Mutating a nanobody against an Ensifer phasin

The surface this nanobody covers is mostly helical, with hydrophobic side chains set among polar and charged ones. It belongs to a phasin domain-containing protein from an unclassified Ensifer. All structures and outcomes here are computed, and none has been tested by experiment.

Target sequence: MYWAAYSTFLLQETACPELVQKVGARYFTEWKAELLKDAEHDGYSRNQVVSMGTMGFDEMRPKLGDEANRTKFCADAATSQP

Starting nanobody: QVQLVESGGGLAQAGGSLRLSCAASGRTYLIQSSAWFRQPPGKEREFVAAGTKLFGTTYYADSVKGRFTISRDNAKNTVYLQMNSLKPEDTAVYYCAASSSWEALLEEEFDYWGQGTQVTVSS

Numbering is sequential along each chain, with no antibody scheme. Each round mutates the baseline, the leading design at that point.

Q: What happens when two CDR1 mutations come together, tyrosine 29 to proline and leucine 30 to phenylalanine?

A: The model finds binding far less likely. The binder's Tyr29 originally lies against target Tyr2, Phe9, Trp31 and Leu35 and hydrogen-bonds to Asp38, while its Leu30 meets target Tyr2. The mutant has no reliable placement. Proline lacks both aromatic ring and hydroxyl, but the two mutations cannot be judged separately.

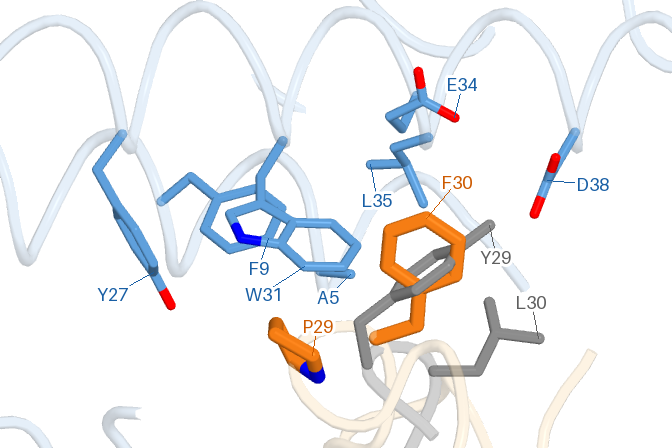
Tyrosine 29 to proline and leucine 30 to phenylalanine near target Trp31 and Asp38, with old side chains gray, new ones orange and target residues blue. The close-ups each come from a single predicted structure, whose polar contacts are dashed; the text counts only contacts that most of the models share.

Q: How does glutamine 32 to histidine fare in CDR1?

A: Binding becomes less likely, by the model. Both side chains touch target Ala4 and Ala5 and hydrogen-bond to Thr8, and a few contacts appear elsewhere, so the contacts do not explain the setback.

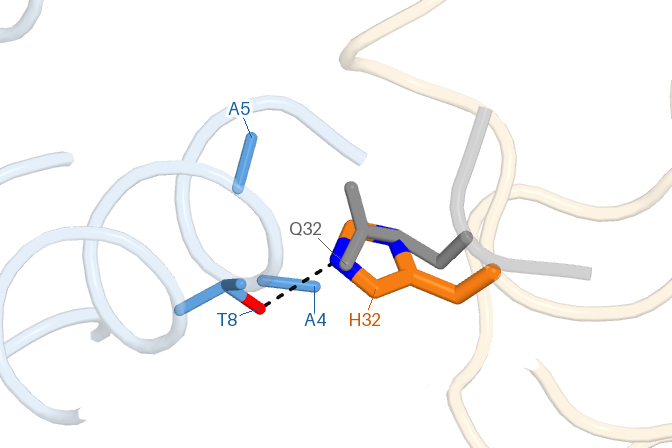
Glutamine 32 to histidine beside target Ala4, Ala5 and Thr8.

Q: What about leucine 54 to phenylalanine with phenylalanine 55 to leucine, in CDR2?

A: This design is more likely to bind, by the model, and becomes the baseline. Position 54 keeps target Met60 and Phe73 and adds Leu11, Lys63 and Leu64. Position 55 gives up target Lys63, Leu64 and a backbone hydrogen bond with Lys72, retaining only Asn69. The ring probably fills this largely hydrophobic patch better from position 54, though the credit belongs to the pair.

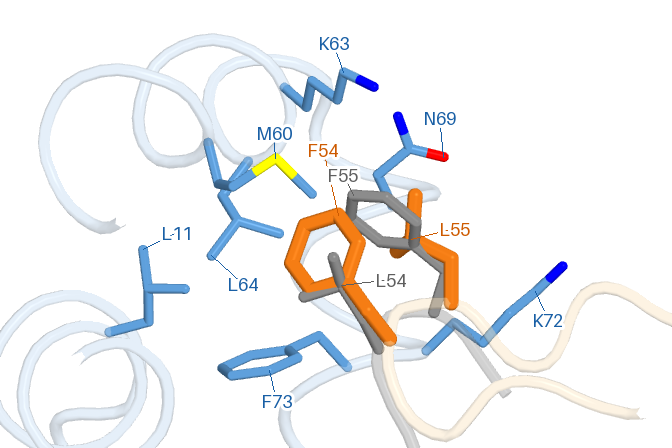
Leucine 54 to phenylalanine and phenylalanine 55 to leucine among target Leu11, Met60, Leu64 and Asn69.

Q: Next comes leucine 55 to asparagine. What does it do?

A: The predicted chance of binding falls sharply. Leucine rests against target Asn69, whereas asparagine only grazes Asn69, Lys72 and Phe73. A polar amide seems a poor substitute for leucine's hydrocarbon surface.

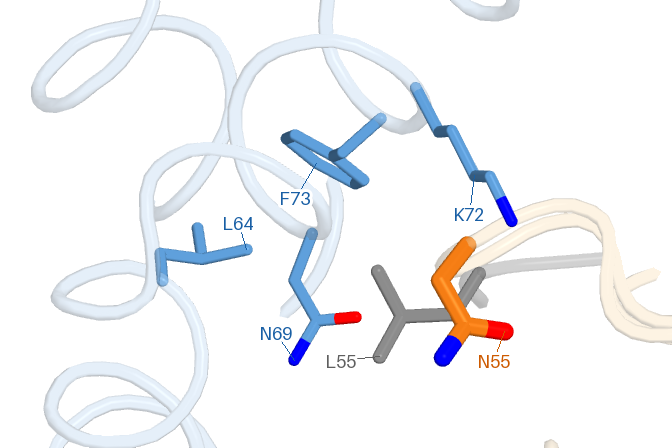
Leucine 55 to asparagine near target Asn69, Lys72 and Phe73.

Q: And arginine 27 to proline, in CDR1?

A: By the model, this mutant is much less likely to bind. Arginine forms salt bridges with target Asp38 and Asp42 and a hydrogen bond with Tyr2; proline holds no lasting contact. Losing a positive charge beside two acids is a plausible cause, and proline may also distort the loop.

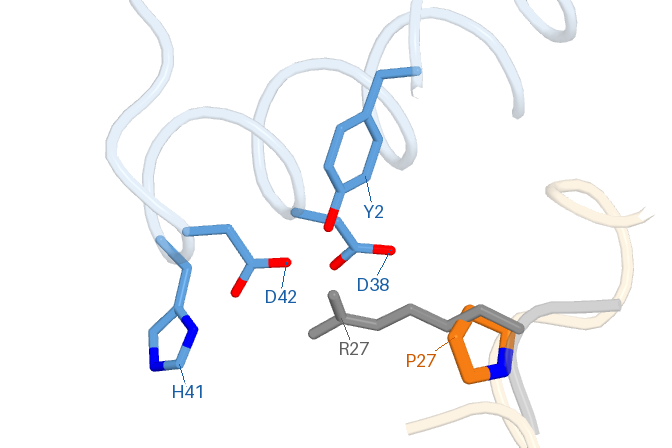
Arginine 27 to proline near target Tyr2, Asp38 and Asp42.

Q: What follows from leucine 55 to isoleucine?

A: The model rates it less likely to bind. Both isomers touch target Asn69, so the contacts offer little explanation. Isoleucine branches closer to the backbone, which may suit this loop less well.

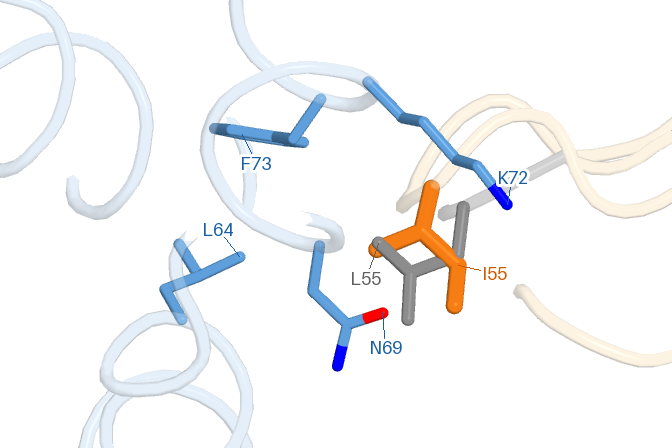
Leucine 55 to isoleucine beside target Leu64 and Asn69.

Q: How does the design respond to tyrosine 29 to isoleucine?

A: Its modelled prospects of binding drop steeply. Tyrosine's contacts with target Tyr2, Trp31, Leu35 and Asp38 give way to a complex the model cannot place with confidence. Hydrophobicity alone appears insufficient here.

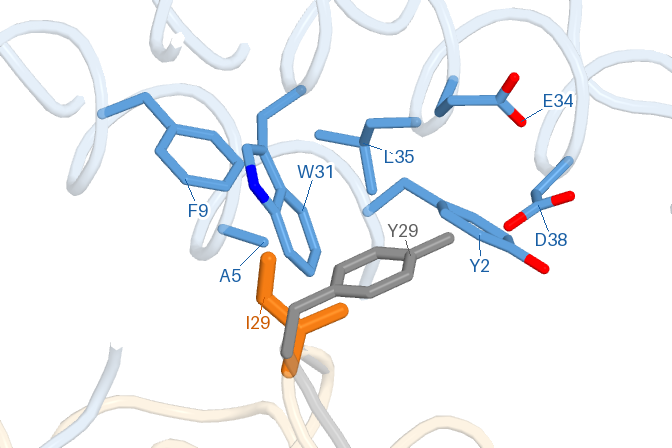
Tyrosine 29 to isoleucine near target Tyr2, Trp31, Leu35 and Asp38.

Q: What comes of serine 101 to glutamate, in CDR3?

A: Binding is more likely, by the model, and the mutation joins the baseline. Neither side chain holds a steady contact with the target, and the binder's Trp102 even loses its hydrogen bond to target Thr8. The contacts leave this gain unexplained.

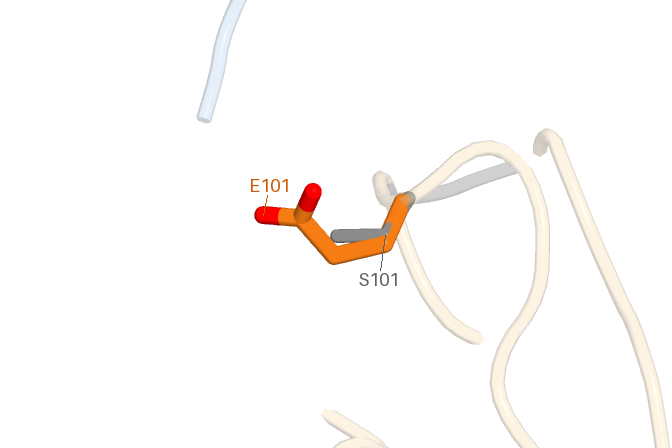
Serine 101 to glutamate, with no target residue close enough to draw.

Q: Suppose phenylalanine 54 to leucine is combined with tyrosine 112 to glycine, in CDR3?

A: The combination is far less likely to bind in the model. Position 54 keeps target Met60 and Phe73 but loses Leu11, Lys63 and Leu64. The binder's Tyr112 only brushes target Met1, and glycine makes no stable contact. Poorer filling of the hydrophobic patch may be responsible, but glycine could also loosen CDR3.

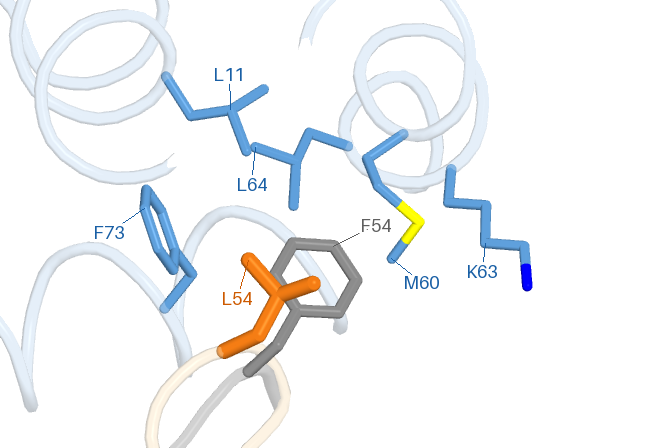
Phenylalanine 54 to leucine among target Leu11, Met60, Lys63, Leu64 and Phe73.

Q: What is the effect of serine 100 to lysine, also in CDR3?

A: It lowers the predicted likelihood of binding. Serine touches target Met1 and hydrogen-bonds to its backbone; lysine keeps the touch without the bond. A short hydroxyl side chain probably fits this spot better.

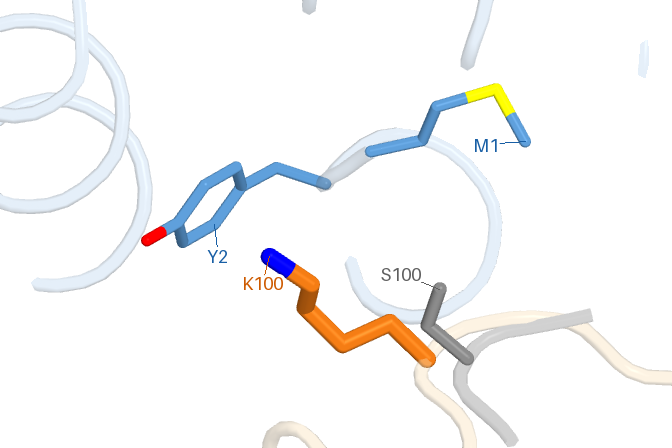
Serine 100 to lysine beside target Met1 and Tyr2.

Q: Where does tyrosine 29 to asparagine lead?

A: To a design the model considers much less likely to bind, and for which it finds no dependable arrangement. Asparagine can form hydrogen bonds, but presumably cannot both cover target Tyr2, Trp31 and Leu35 and reach Asp38 as tyrosine does.

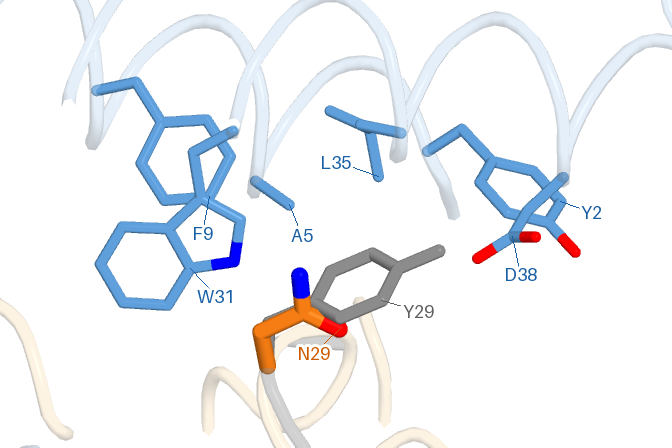
Tyrosine 29 to asparagine near target Tyr2, Trp31, Leu35 and Asp38.

Q: How about leucine 55 to histidine?

A: Binding looks far less likely to the model. Leucine's contact with target Asn69 gives way to glancing ones with Lys63, Asn69 and Lys72, and the binder's framework Asn74 loses hold of target Ser80. The polar ring may seat CDR2 less snugly.

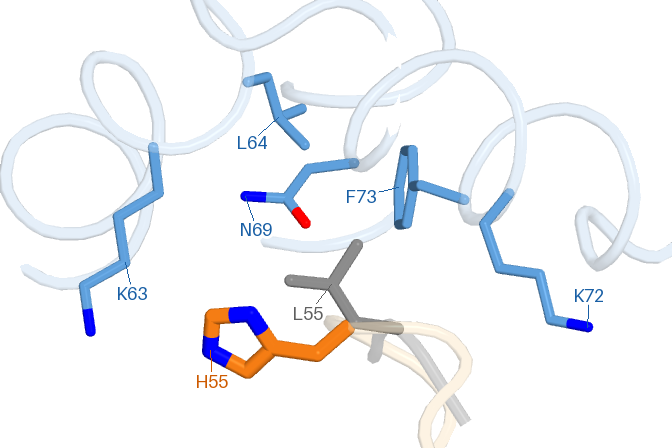
Leucine 55 to histidine near target Lys63, Asn69 and Lys72.

Q: This round pairs leucine 30 to glycine in CDR1 with tryptophan 102 to leucine in CDR3. What results?

A: The computed likelihood of binding is much lower. In the baseline, the binder's Leu30 meets target Tyr2, and its Trp102 lies over target Ala4, Ser7 and Met60. The mutant's position is uncertain. Both mutations remove hydrophobic bulk, and either or both could be the cause.

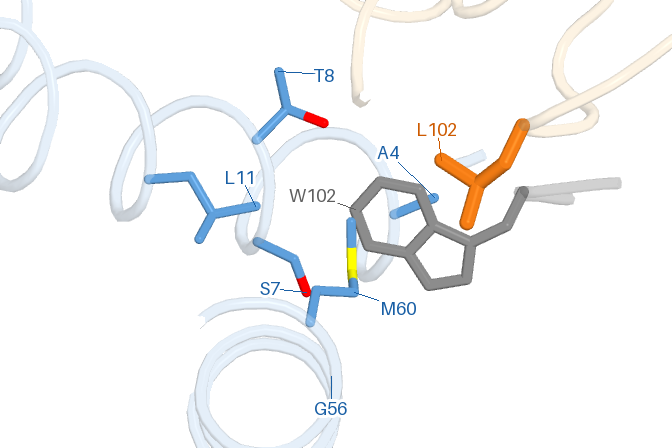
Tryptophan 102 to leucine near target Ala4, Ser7 and Met60.

Q: What does glutamine 32 to histidine do on the present baseline?

A: Here the model makes binding more likely, and the mutation is carried forward. Histidine keeps glutamine's contact with target Ala4 and hydrogen bond to Thr8, adding a contact with Ala5 and a bond to the Ala4 backbone. The binder's Lys53 also gains a salt bridge to target Asp76 and a hydrogen bond to Ser80. The same mutation hurt before positions 54, 55 and 101 changed, so its value evidently depends on context.

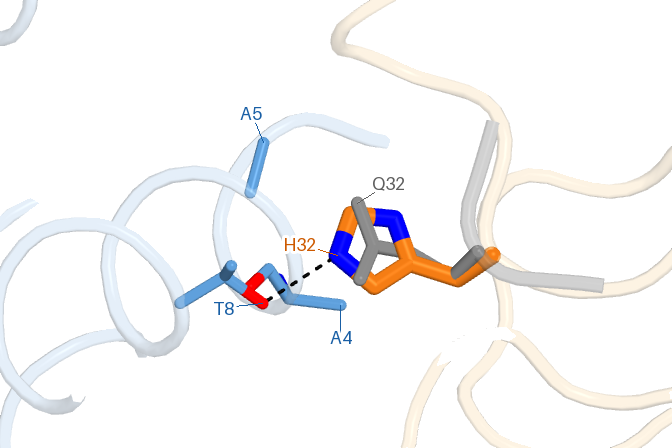
Glutamine 32 to histidine beside target Ala4, Ala5 and Thr8.

Q: What happens with leucine 55 to glycine?

A: The design is far less likely to bind, by the model. Glycine trades the contact with target Asn69 for a backbone hydrogen bond with Lys72. The binder's His32 and Lys53 lose their bonds to target Ala4 and Ser80, respectively, although its Trp102 gains contacts. A more flexible loop may be the cost.

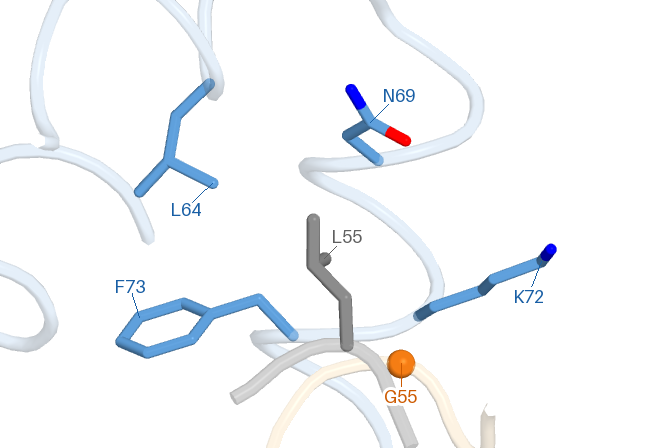
Leucine 55 to glycine near target Asn69 and Lys72.

Q: And serine 100 to threonine?

A: Binding is about as likely as before, by the model, and the baseline stands. Threonine preserves both the contact with target Met1 and the bond to its backbone, consistent with a small hydroxyl residue being enough.

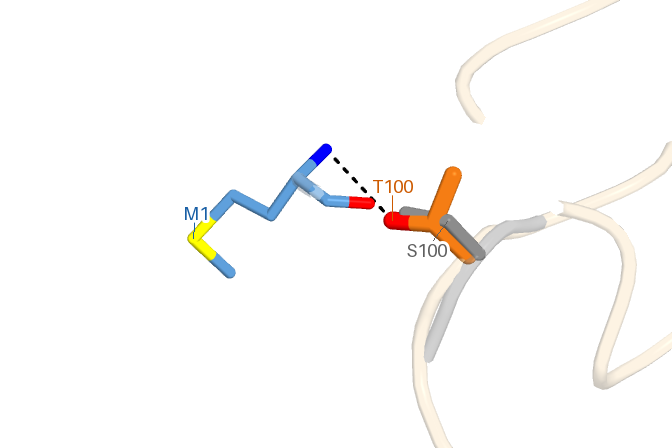
Serine 100 to threonine beside target Met1.

The best design overall carries glutamine 32 to histidine, leucine 54 to phenylalanine, phenylalanine 55 to leucine and serine 101 to glutamate. By the model, it is far more likely to bind than the starting nanobody, and its interface is confidently predicted.

Final nanobody: QVQLVESGGGLAQAGGSLRLSCAASGRTYLIHSSAWFRQPPGKEREFVAAGTKFLGTTYYADSVKGRFTISRDNAKNTVYLQMNSLKPEDTAVYYCAASSEWEALLEEEFDYWGQGTQVTVSS

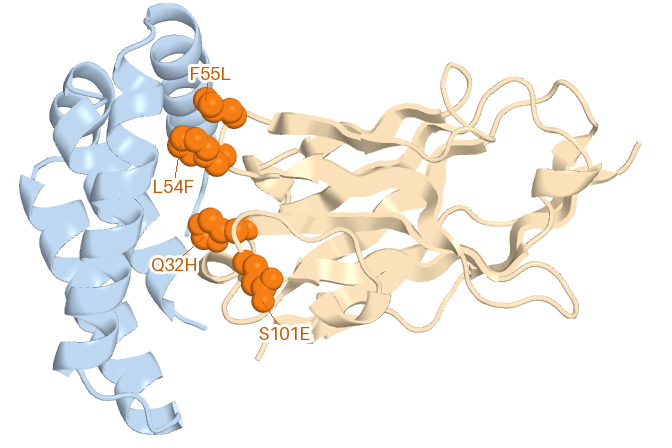
The whole final complex, target pale blue and binder pale orange, with side chains that differ from the start as orange spheres.

What does this target want from a binder? In CDR1, the predictions favor Arg27 facing target Asp38 and Asp42, and Tyr29 spanning target Tyr2, Trp31 and Leu35 while bonding to Asp38. In CDR2, they favor aromatic Phe54 in the patch around target Met60 and Phe73, paired with Leu55. In CDR3, they favor serine or threonine at position 100 and, for unclear reasons, Glu101. His32, bonding to target Ala4 and Thr8, is favored only with the other retained mutations present.

The binder's Leu30 and Trp102 supply hydrophobic contact, and its Lys53, Arg72 and Asn74 make polar links around target Asp76, though none was mutated alone. The predictions argue against proline at binder position 27, smaller nonaromatic residues at 29, lysine at 100, and asparagine, histidine, glycine or even isoleucine at 55.